# Mutating an antibody Fv against Xenopus Protein C10

The target is Protein C10 from Xenopus tropicalis.

Target sequence: MSSLQRSAPASQNVSLPLEQVKEALGEVLNALQSPTGSARLEEARENSGNDLGKVLQLLLPAAVQIQQEVLQNYGFSPDGEGVLRFARLVKSYESQDPEIAAMSSKLKSFFLPPLPLPPHAGLSAPSS

Starting Fv, numbered sequentially along each chain: VH: QVQLVQSGAEVKKPGASVKVSCKASGYTFTDYAIHWVRQAPGQGLEWMGYIKPKNGTTKYNEKFKGKATMTSDTSASTAYMELSSLRSDDTAVYYCARNKTKSTYYMDYWGQGTTVTVSS VL: DIVMTQSPSTLSASVGDRVTITCKASQSVNIFVAWYQQKPGKAPKLLISDASNLQSGVPSRFSGSGSGTEFTLTISSLQPDDFATYFCQQGHYLPLTFGQGTKLEIK

The two are predicted to dock like this:
């Protein structure tokens, strides 16, 4: 019976204003760089050794989990759908705000392998 | 019941400073940001900034950087805003207001306002 | 800064009338608009959040709609208690910005 009287609960269709996406990105970056977050990521790197594939297989889940823990405070589901929805929101705002674009680029660097590219190539490519 | 109670009216001379207080009750003070909003006589509302009491993080409207300083005392459940180098055009009612949720920028509970009058 | 332009600046209406106040943003603010009511000598009161979500305890004669750059506040049957100034506010960009207000006068 009760389903007819319910408005949607705090919706899985979370839509955040641009400045809240910026705040969420900042908090995610802070969490990844915190003593606890850094230790979790460093452990993942140590367990991967020099195998690039294992670095991605162990580092990505750790970084994703840290991101999920922050995003729950903004109403995102604590699963892959929540992270994907956040990524889409960030993408939608990147062209509107250079700070979001810069923070998004920094966030992506936590998911990429440790600098396999030559330094000059990295310096010549603007992030976007 | 959520309540924000502000300090009383102030009359100041140009060049002085004033510190307005905003005492919160009826909720966990550190869970919600506090906005400051001003309203000059006969004018609309102007957002000045917010403070997050949990960690002291602030965001200022660029117009008020250097003019306004927002602080909080978590043990007293009180937010403060100090205005420095007062001028006659700082005459206004100053409100504190609680941010509704972490994921939005809306003000669901407001203090009663503090009138600051700056006159020579 | 996002400019929120309200119209009309002053609105006169009779008890029982349907009243609409419009707010235009200088660029898209998505759905992130709130409406406030302010009575003389009092603090503003939140009526509507996210363009259309009625705040708890606000009478159902108040409603909001819009997205992008155009937003409306509607009072379906004006009551004497509704005499006030109304402000829209965008929450998409910092700094937060308010419309200049609409003074609703009851004839």
């Amino acid at each position: 019976m009760s389903s007819l009287q319910r408005s949607a609960p705090a919706s899985q269709n979370v839509s955040l204003p641009l400045e809240q996406v910026k705040e969420a990105l900042g908090e995610v970056l802070n969490a990844l760089q915190s003593p606890t977050g850094s230790a979790r990521l460093e452990e993942a790197r140590e367990n991967s050794g020099n195998d690039l594939g294992k670095v991605l297989q162990l580092l990505l889940p750790a970084a994703v989990q840290i991101q999920q823990e922050v995003l729950q405070n903004y109403g995102f589901s604590p699963d892959g759908e929540g992270v994907l929805r956040f990524a889409r929101l960030v993408k939608s705002y990147e062209s509107q705000d250079p700070e979001i674009a810069a923070m998004s680029s920094k966030l992506k660097s936590f998911f990429l392998p440790p600098l396999p590219l030559p330094p000059h190539a990295g310096l010549s490519a603007p992030s976007s | 019941q959520v309540q924000l109670v502000q300090s009383g009216a102030e009359v100041k001379k140009p060049g002085a400073s004033v510190k307005v207080s905003c005492k919160a009750s009826g909720y966990t003070f550190t869970d919600y940001a506090i906005h400051w909003v001003r309203q000059a006589p006969g004018q609309g509302l102007e957002w000045m900034g917010y403070i997050k009491p949990k960690n002291g993080t602030t965001k200022y409207n660029e117009k008020f950087k250097g003019k306004a300083t927002m602080t909080s005392d978590t043990s007293a459940s009180t937010a403060y805003m100090e205005l420095s180098s007062l001028r006659s055009d700082d005459t206004a009612v100053y409100y504190c207001a609680r941010n509704k949720t972490k994921s939005t920028y809306y003000m669901d509970y407001w203090g009663q306002g503090t009138t600051v009058t700056v006159s020579s | 800064d996002i400019v929120m332009t309200q119209s009309p600046s002053t609105l006169s209406a009779s008890v029982g009338d349907r009243v609409t106040i419009t707010c235009k943003a200088s660029q898209s603010v998505n759905i992130f608009v709130a409406w406030y009511q302010q009575k003389p000598g009092k603090a503003p009161k939140l009526l509507i959040s996210d363009a259309s979500n009625l705040q708890s305890g606000v009478p159902s004669r108040f409603s909001g709609s819009g997205s992008g750059t155009e937003f409306t506040l509607t009072i379906s049957s004006l009551q004497p208690d509704d005499f006030a100034t109304y402000f829209c506010q965008q929450g998409h960009y910092l700094p937060l910005t308010f419309g200049q207000g609409t003074k609703l006068e009851i004839k």

Every structure and binding outcome here comes from computation, not from measurement.

## L:H92F

The first mutant, L:H92F in CDR-L3, leaves predicted affinity about where it was. (L: and H: mark the light and heavy chains; target residues have no prefix.) Like histidine, phenylalanine rests against the target's P17, L18 and Y93 and pairs its backbone with L18 and E19. The side-chain hydrogen bond to the L18 backbone disappears and seems dispensable. The starting Fv remains the best design so far.

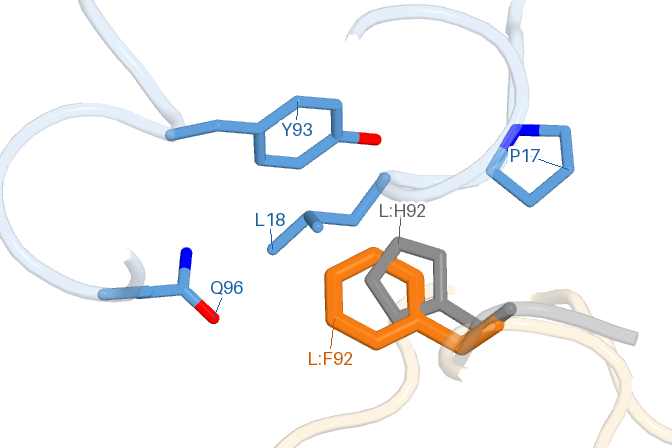
L:H92F beside target P17, L18, Y93 and Q96, with the old side chain in gray, the new one in orange and target residues in blue. Dashes in these pictures mark polar contacts in a single prediction; the discussion ignores those that don't recur across predictions.

## H:Y105F

Removing a hydroxyl from CDR-H3 with H:Y105F makes no real difference to predicted binding. The hydrogen bond to E23 goes, while the ring still lies against E19 and Q20. This suggests that the hydroxyl adds little, as often happens when water can satisfy the same polar groups. The tyrosine stays.

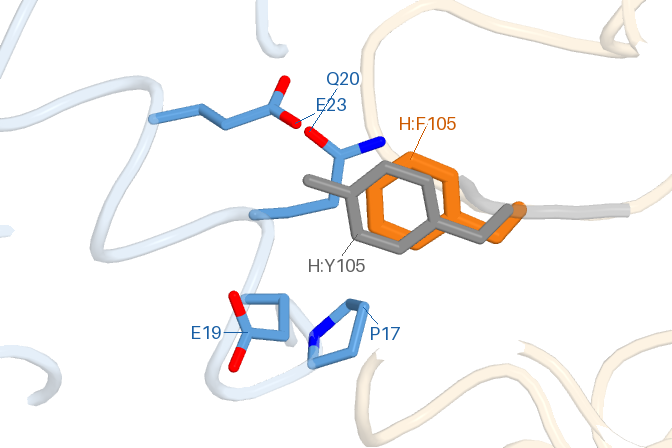
H:Y105F with target P17, E19, Q20 and E23.

## H:T104H

One residue earlier in the loop, H:T104H is expected to neither help nor hurt. Threonine uses its backbone to hydrogen-bond to Q20; histidine instead meets P17 and bonds to the backbone of S15. Nearby, H:Y105 gains a bond to Q20 as H:K102 loses its own. It looks like an even exchange, and it is not carried forward.

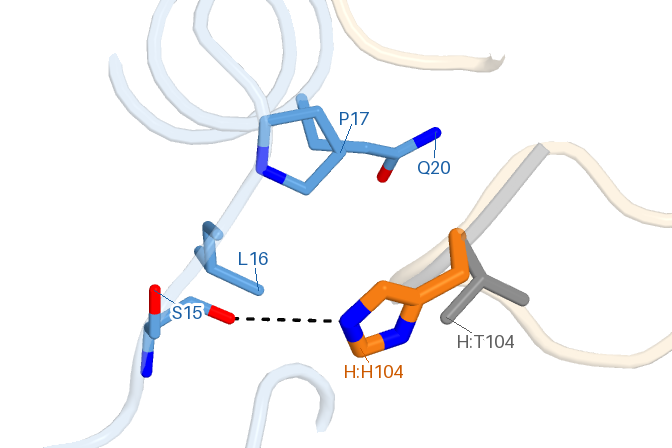
H:T104H with target S15, L16, P17 and Q20.

## H:K102R

Predicted affinity holds steady with H:K102R, also in CDR-H3. Arginine preserves the salt bridge to E27 and the backbone hydrogen bond to Q20. It adds a bond to the N73 backbone but gives up lysine's contact with Y74. Either long, positive side chain appears to fit, and lysine is retained.

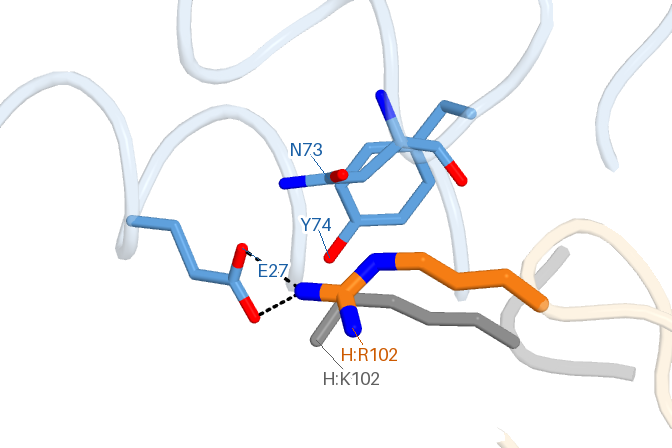
H:K102R near target E27, N73 and Y74.

## H:Y50V and H:Y105R

The mutant combining H:Y50V in CDR-H2 with H:Y105R in CDR-H3 is predicted to bind more weakly and is set aside. Both tyrosines originally hydrogen-bond to E23. The short valine makes no lasting contact, while arginine forms a salt bridge with E23 and stays against Q20 but leaves E19. The new charge pair apparently cannot make up for removing the rings, though the cost cannot be assigned to either mutation alone.

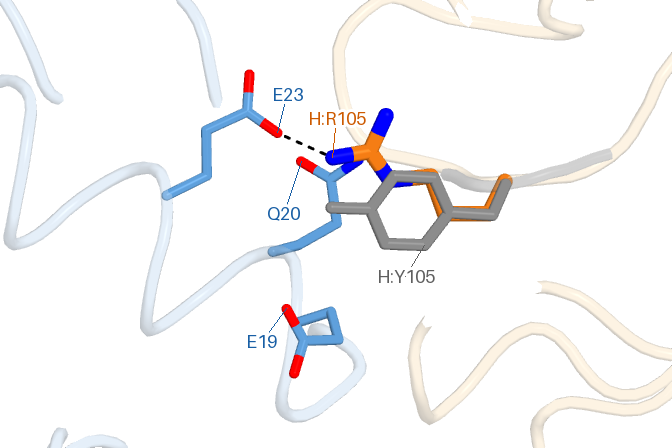
H:Y105R with target E19, Q20 and E23.

## H:K102W

H:K102W puts a bulky aromatic into CDR-H3, and predicted affinity hardly moves. The salt bridge to E27 and the packing against N73 and Y74 vanish, leaving the backbone bond to Q20. Elsewhere, L:I31 and L:F32 pick up contact with V14. Either that compensates or the lysine side chain contributes little to begin with. The mutation is not kept.

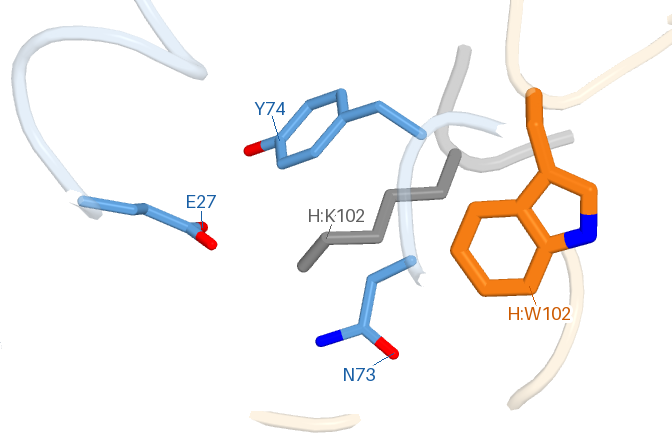
H:K102W near target E27, N73 and Y74.

## L:G91M

Predicted affinity falls with L:G91M in CDR-L3, so glycine stays. Both residues only graze P17, and that contact does not explain the result. The differences show up in the heavy chain, where H:Y105 loses its packing against E19 and its bond to E23. A side chain at L:91 may crowd the neighboring loop or strain a backbone shape that suits glycine.

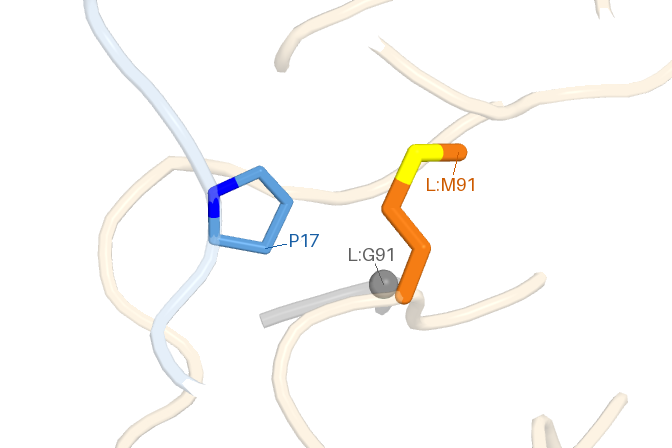
L:G91M next to target P17.

## H:Y105H and L:F32Y

Pairing H:Y105H in CDR-H3 with L:F32Y in CDR-L1 makes predicted affinity fall sharply. In the starting design these rings cover adjoining parts of the target, L:F32 along the S15 to P17 loop and H:Y105 against helical E19 and Q20. The mutant cannot be placed reliably on the target, so there are no new contacts to interpret and no way to divide the blame. Neither mutation goes forward.

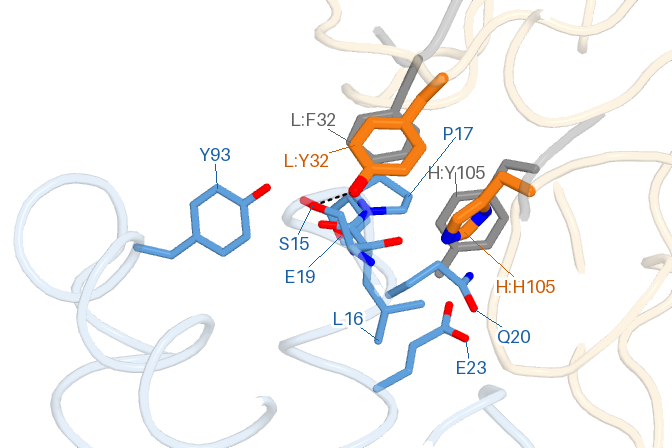
L:F32Y and H:Y105H with target S15, L16, P17, E19, Q20, E23 and Y93.

## L:F32H and L:Y93R

With L:F32H in CDR-L1 and L:Y93R in CDR-L3, predicted affinity rises. Histidine keeps a ring against L16 and P17 and adds hydrogen bonds to the side chain and backbone of S15, which a phenyl ring cannot offer. Arginine still lies along L18, but trades tyrosine's hydrogen bond to Q96 for a salt bridge with D97. The backbone of L:L94 also gains a bond to E19.

Each mutation preserves nonpolar packing while finding a polar partner, a plausible source of the gain, although their shares are not separated. This double mutant becomes the best design so far.

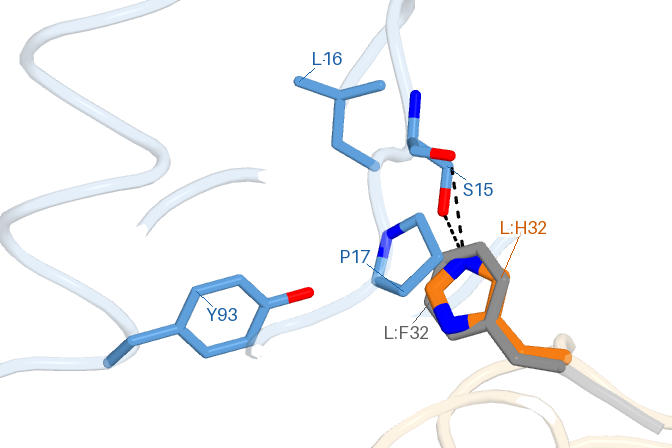
L:F32H with target S15, L16, P17 and Y93.

## H:A33Y and H:S103E

Adding H:A33Y in CDR-H1 and H:S103E in CDR-H3 gives about the same predicted affinity as the best design so far. Tyrosine reaches Q20 with a hydrogen bond, where alanine has no stable contact. Serine only skims L16, P17, Q20 and Y74; glutamate lies against R6 and bonds to Q20 through its backbone. Meanwhile, L:H32 loses its bond to the S15 backbone and L:L94 its bond to E19. Gains and losses may cancel, and the pair is dropped.

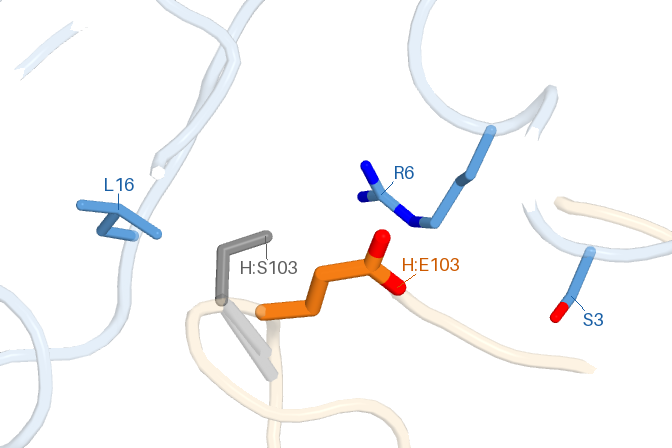
H:S103E with target S3, R6 and L16, the old binder superimposed on the new pose.

## L:L94N

The CDR-L3 mutation L:L94N is predicted to be neutral. Asparagine keeps leucine's packing and backbone bond with E19 and adds a side-chain hydrogen bond to it. However, L:H32 no longer bonds to S15, and L:R93 comes off L18. A local gain need not improve the interface as a whole, and leucine remains.

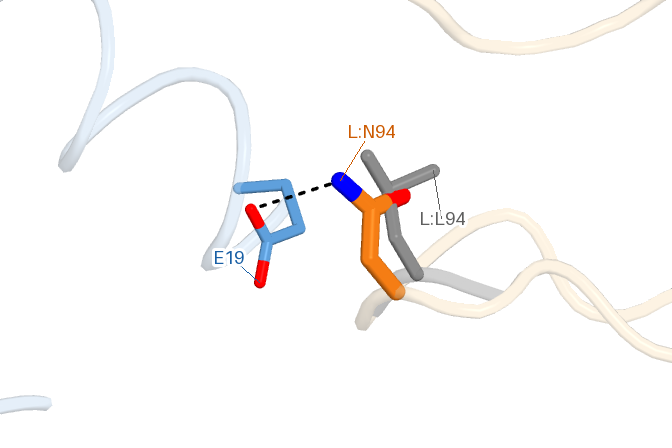
L:L94N beside target E19.

## L:H32S

Shortening the CDR-L1 side chain with L:H32S is expected to hurt binding. Histidine bonds to S15 and covers L16 and P17, whereas serine merely brushes P17. Serine can form hydrogen bonds too, but it seems to lack the reach and flat surface needed to lie along this target loop. Histidine is kept.

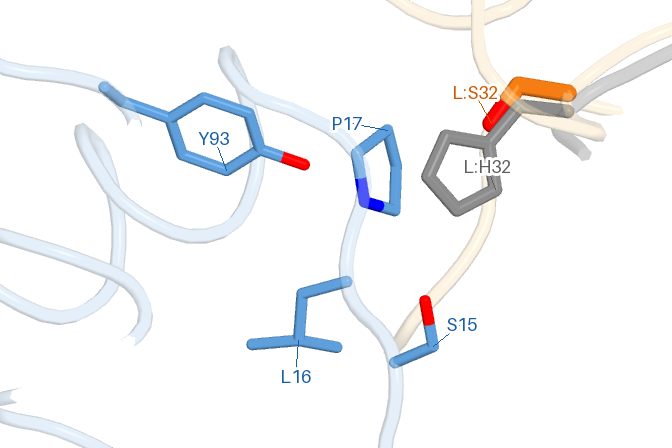
L:H32S with target S15, L16, P17 and Y93.

## L:N30G

L:N30G removes a nearby CDR-L1 side chain with no appreciable change in predicted affinity. Asparagine makes only glancing contact with the target's S15 and Y93, and glycine makes none that persists. The position appears to sit on the rim, with little to lose. The best design so far is unchanged.

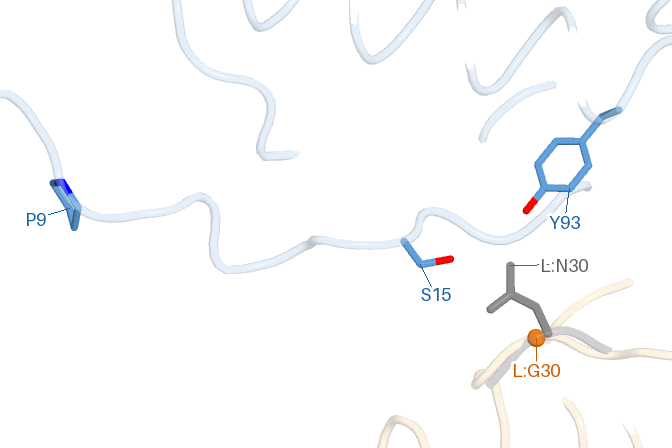
L:N30G near target P9, S15 and Y93.

## L:R93F

The L:R93F mutant in CDR-L3 is predicted to bind more weakly, so arginine stays. Phenylalanine still touches L18 but cannot form the salt bridge with D97. The neighbors also suffer: L:H92 loses its backbone pairing with L18, and L:L94 its backbone bond to E19. This single mutation shows that a nonpolar ring is no substitute here, perhaps because arginine both engages a polar patch and helps seat the loop.

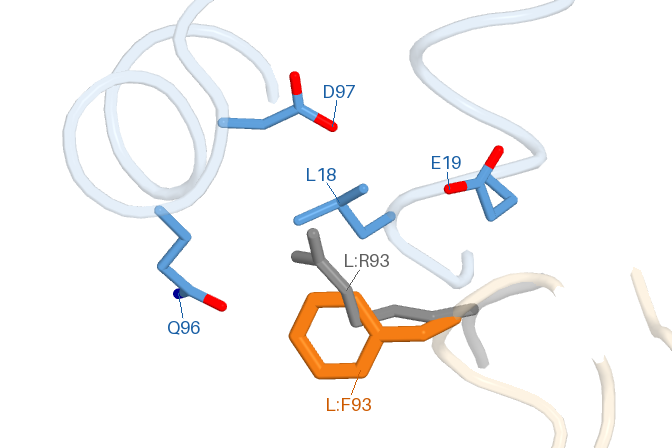
L:R93F with target L18, E19, Q96 and D97.

## H:S103K

Lengthening the CDR-H3 side chain with H:S103K is expected to help binding. Where serine scarcely reaches the target, lysine settles against L16 and Y74. No salt bridge appears, so the gain probably comes from its methylene chain covering these hydrophobic residues. Glutamate, tried here earlier alongside H:A33Y, lies against R6 instead. Lysine joins L:H32 and L:R93 in the best design so far.

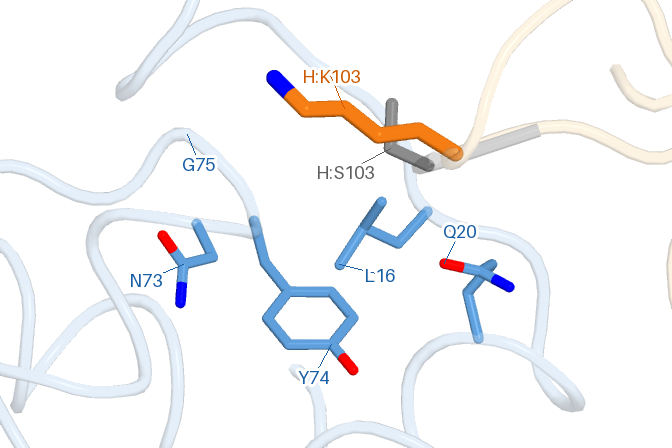
H:S103K with target L16, Q20, N73, Y74 and G75.

## L:H32Y

Predicted affinity stays level with L:H32Y, and histidine is retained. Tyrosine does much the same job in CDR-L1, lying over L16 and P17 and bonding to S15, with an added bond to the L16 backbone. Taken with the serine result, this points to a preference for a ring. It also hints that the earlier sharp fall owes more to H:Y105H, or to the combination, than to tyrosine here, though the surrounding design now differs.

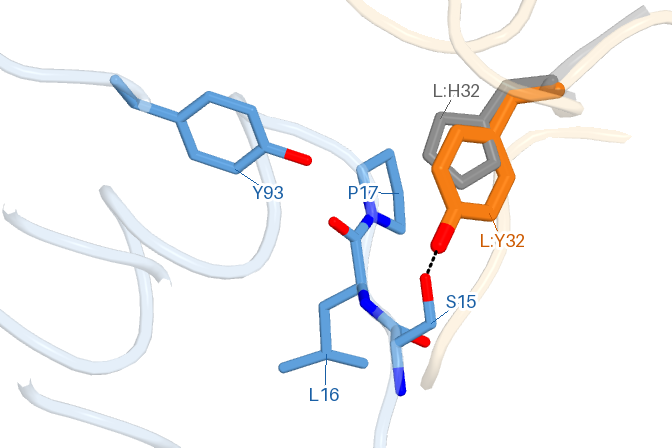
L:H32Y with target S15, L16, P17 and Y93.

## H:Y105M

H:Y105M, in CDR-H3, is predicted to bind about as tightly as the best design so far. Tyrosine at this stage spans P17, E19 and Q20 and hydrogen-bonds to Q20; methionine keeps only the packing against Q20. H:K102 regains contact with E27, N73 and Y74, which may offset the loss. A ring thus seems optional at H:105, but the mutation is not adopted.

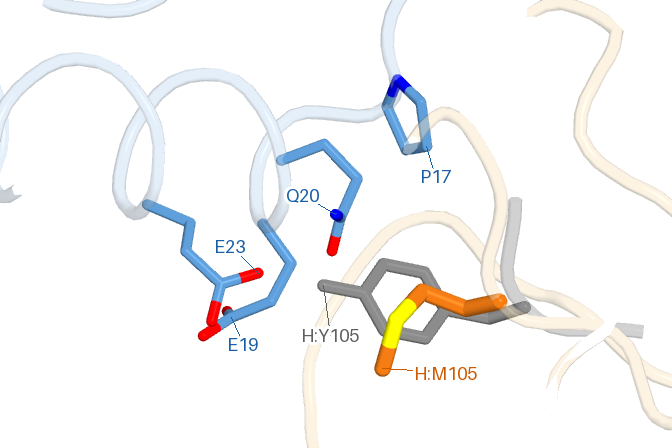
H:Y105M with target P17, E19, Q20 and E23.

## L:H92D

Placing an acid in CDR-L3 with L:H92D has little effect on predicted affinity. Aspartate gives up the packing against the target's P17, L18 and Y93, yet the backbone pairing with L18 and E19 survives, as it does with phenylalanine. The main chain may be what matters most here. Next door, L:R93 loses its salt bridge to D97 and bonds to the Q96 side chain, so that charge pair seems replaceable. Histidine stays.

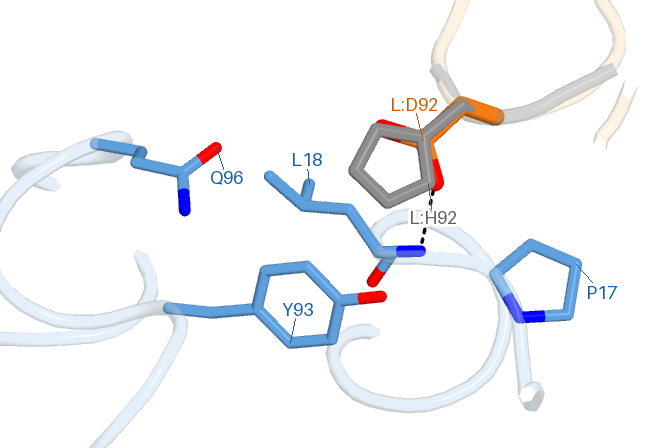
L:H92D with target P17, L18, Y93 and Q96.

## H:K103R

With H:K103R in CDR-H3, predicted affinity rises slightly. Arginine keeps lysine's packing against L16 and Y74 and adds a hydrogen bond to the backbone of N73. The longer reach of its guanidinium group plausibly accounts for the small gain, and the mutation is kept.

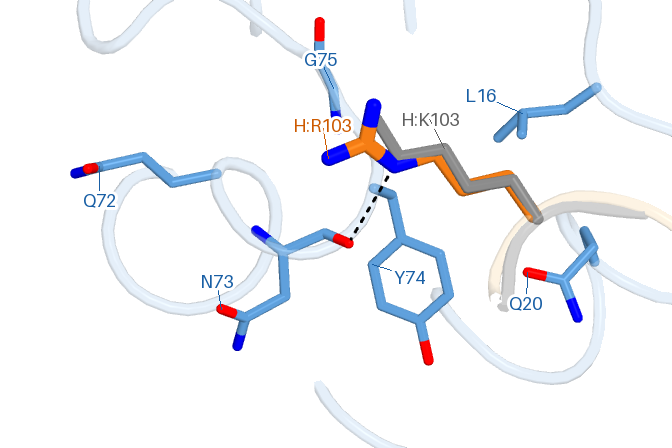
H:K103R with target L16, Q20, Q72, N73, Y74 and G75.

## The final design: L:F32H, L:Y93R and H:S103R

The best design overall is: VH: QVQLVQSGAEVKKPGASVKVSCKASGYTFTDYAIHWVRQAPGQGLEWMGYIKPKNGTTKYNEKFKGKATMTSDTSASTAYMELSSLRSDDTAVYYCARNKTKRTYYMDYWGQGTTVTVSS VL: DIVMTQSPSTLSASVGDRVTITCKASQSVNIHVAWYQQKPGKAPKLLISDASNLQSGVPSRFSGSGSGTEFTLTISSLQPDDFATYFCQQGHRLPLTFGQGTKLEIK

It differs from the start by L:F32H, L:Y93R and H:S103R, the last reached by way of lysine. It is predicted to bind far more tightly than the starting Fv, although confidence in the modelled interface is only moderate.

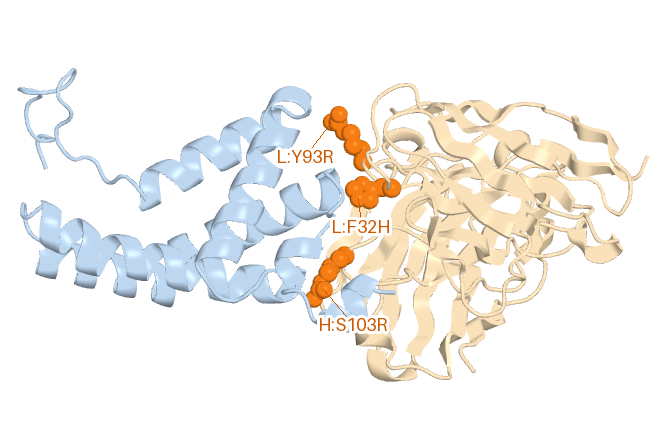
The whole final complex, with the target in pale blue, the binder in pale orange and the side chains that differ from the start as orange spheres.

## What this target wants from a binder

The predictions favor a binder that follows the target's S15 to P17 loop into the helix bearing L18, E19, Q20 and E23, while also reaching Y74 and the Q96 and D97 patch. At L:32 they favor a ring that can cover P17 and hydrogen-bond to S15, either histidine or tyrosine. At L:93 they favor arginine, with its stem against L18 and its tip at Q96 or D97. At H:103 they favor a long, basic side chain across L16 and Y74, with arginine slightly ahead of lysine. The common theme is a nonpolar surface that packs, joined to a polar edge or tip.

The rest of the modelled interface is more forgiving. L:92 and L:94 hold the start of the helix through backbone hydrogen bonds and accept quite different side chains. H:105 sits against Q20 and can be tyrosine, phenylalanine or methionine, while H:102 and L:30 tolerate the changes tried. H:K52 forms a salt bridge with E23, but no mutant tests its importance.

The predictions argue against shrinking L:32 to serine, replacing L:R93 with phenylalanine, or putting a bulky residue like methionine in place of L:G91. They also disfavor H:Y50V with H:Y105R and, most strongly, H:Y105H with L:F32Y, each judged only as a pair. An extra hydrogen bond often leaves predicted affinity unchanged, so a new contact is best weighed against whatever the neighboring residues lose.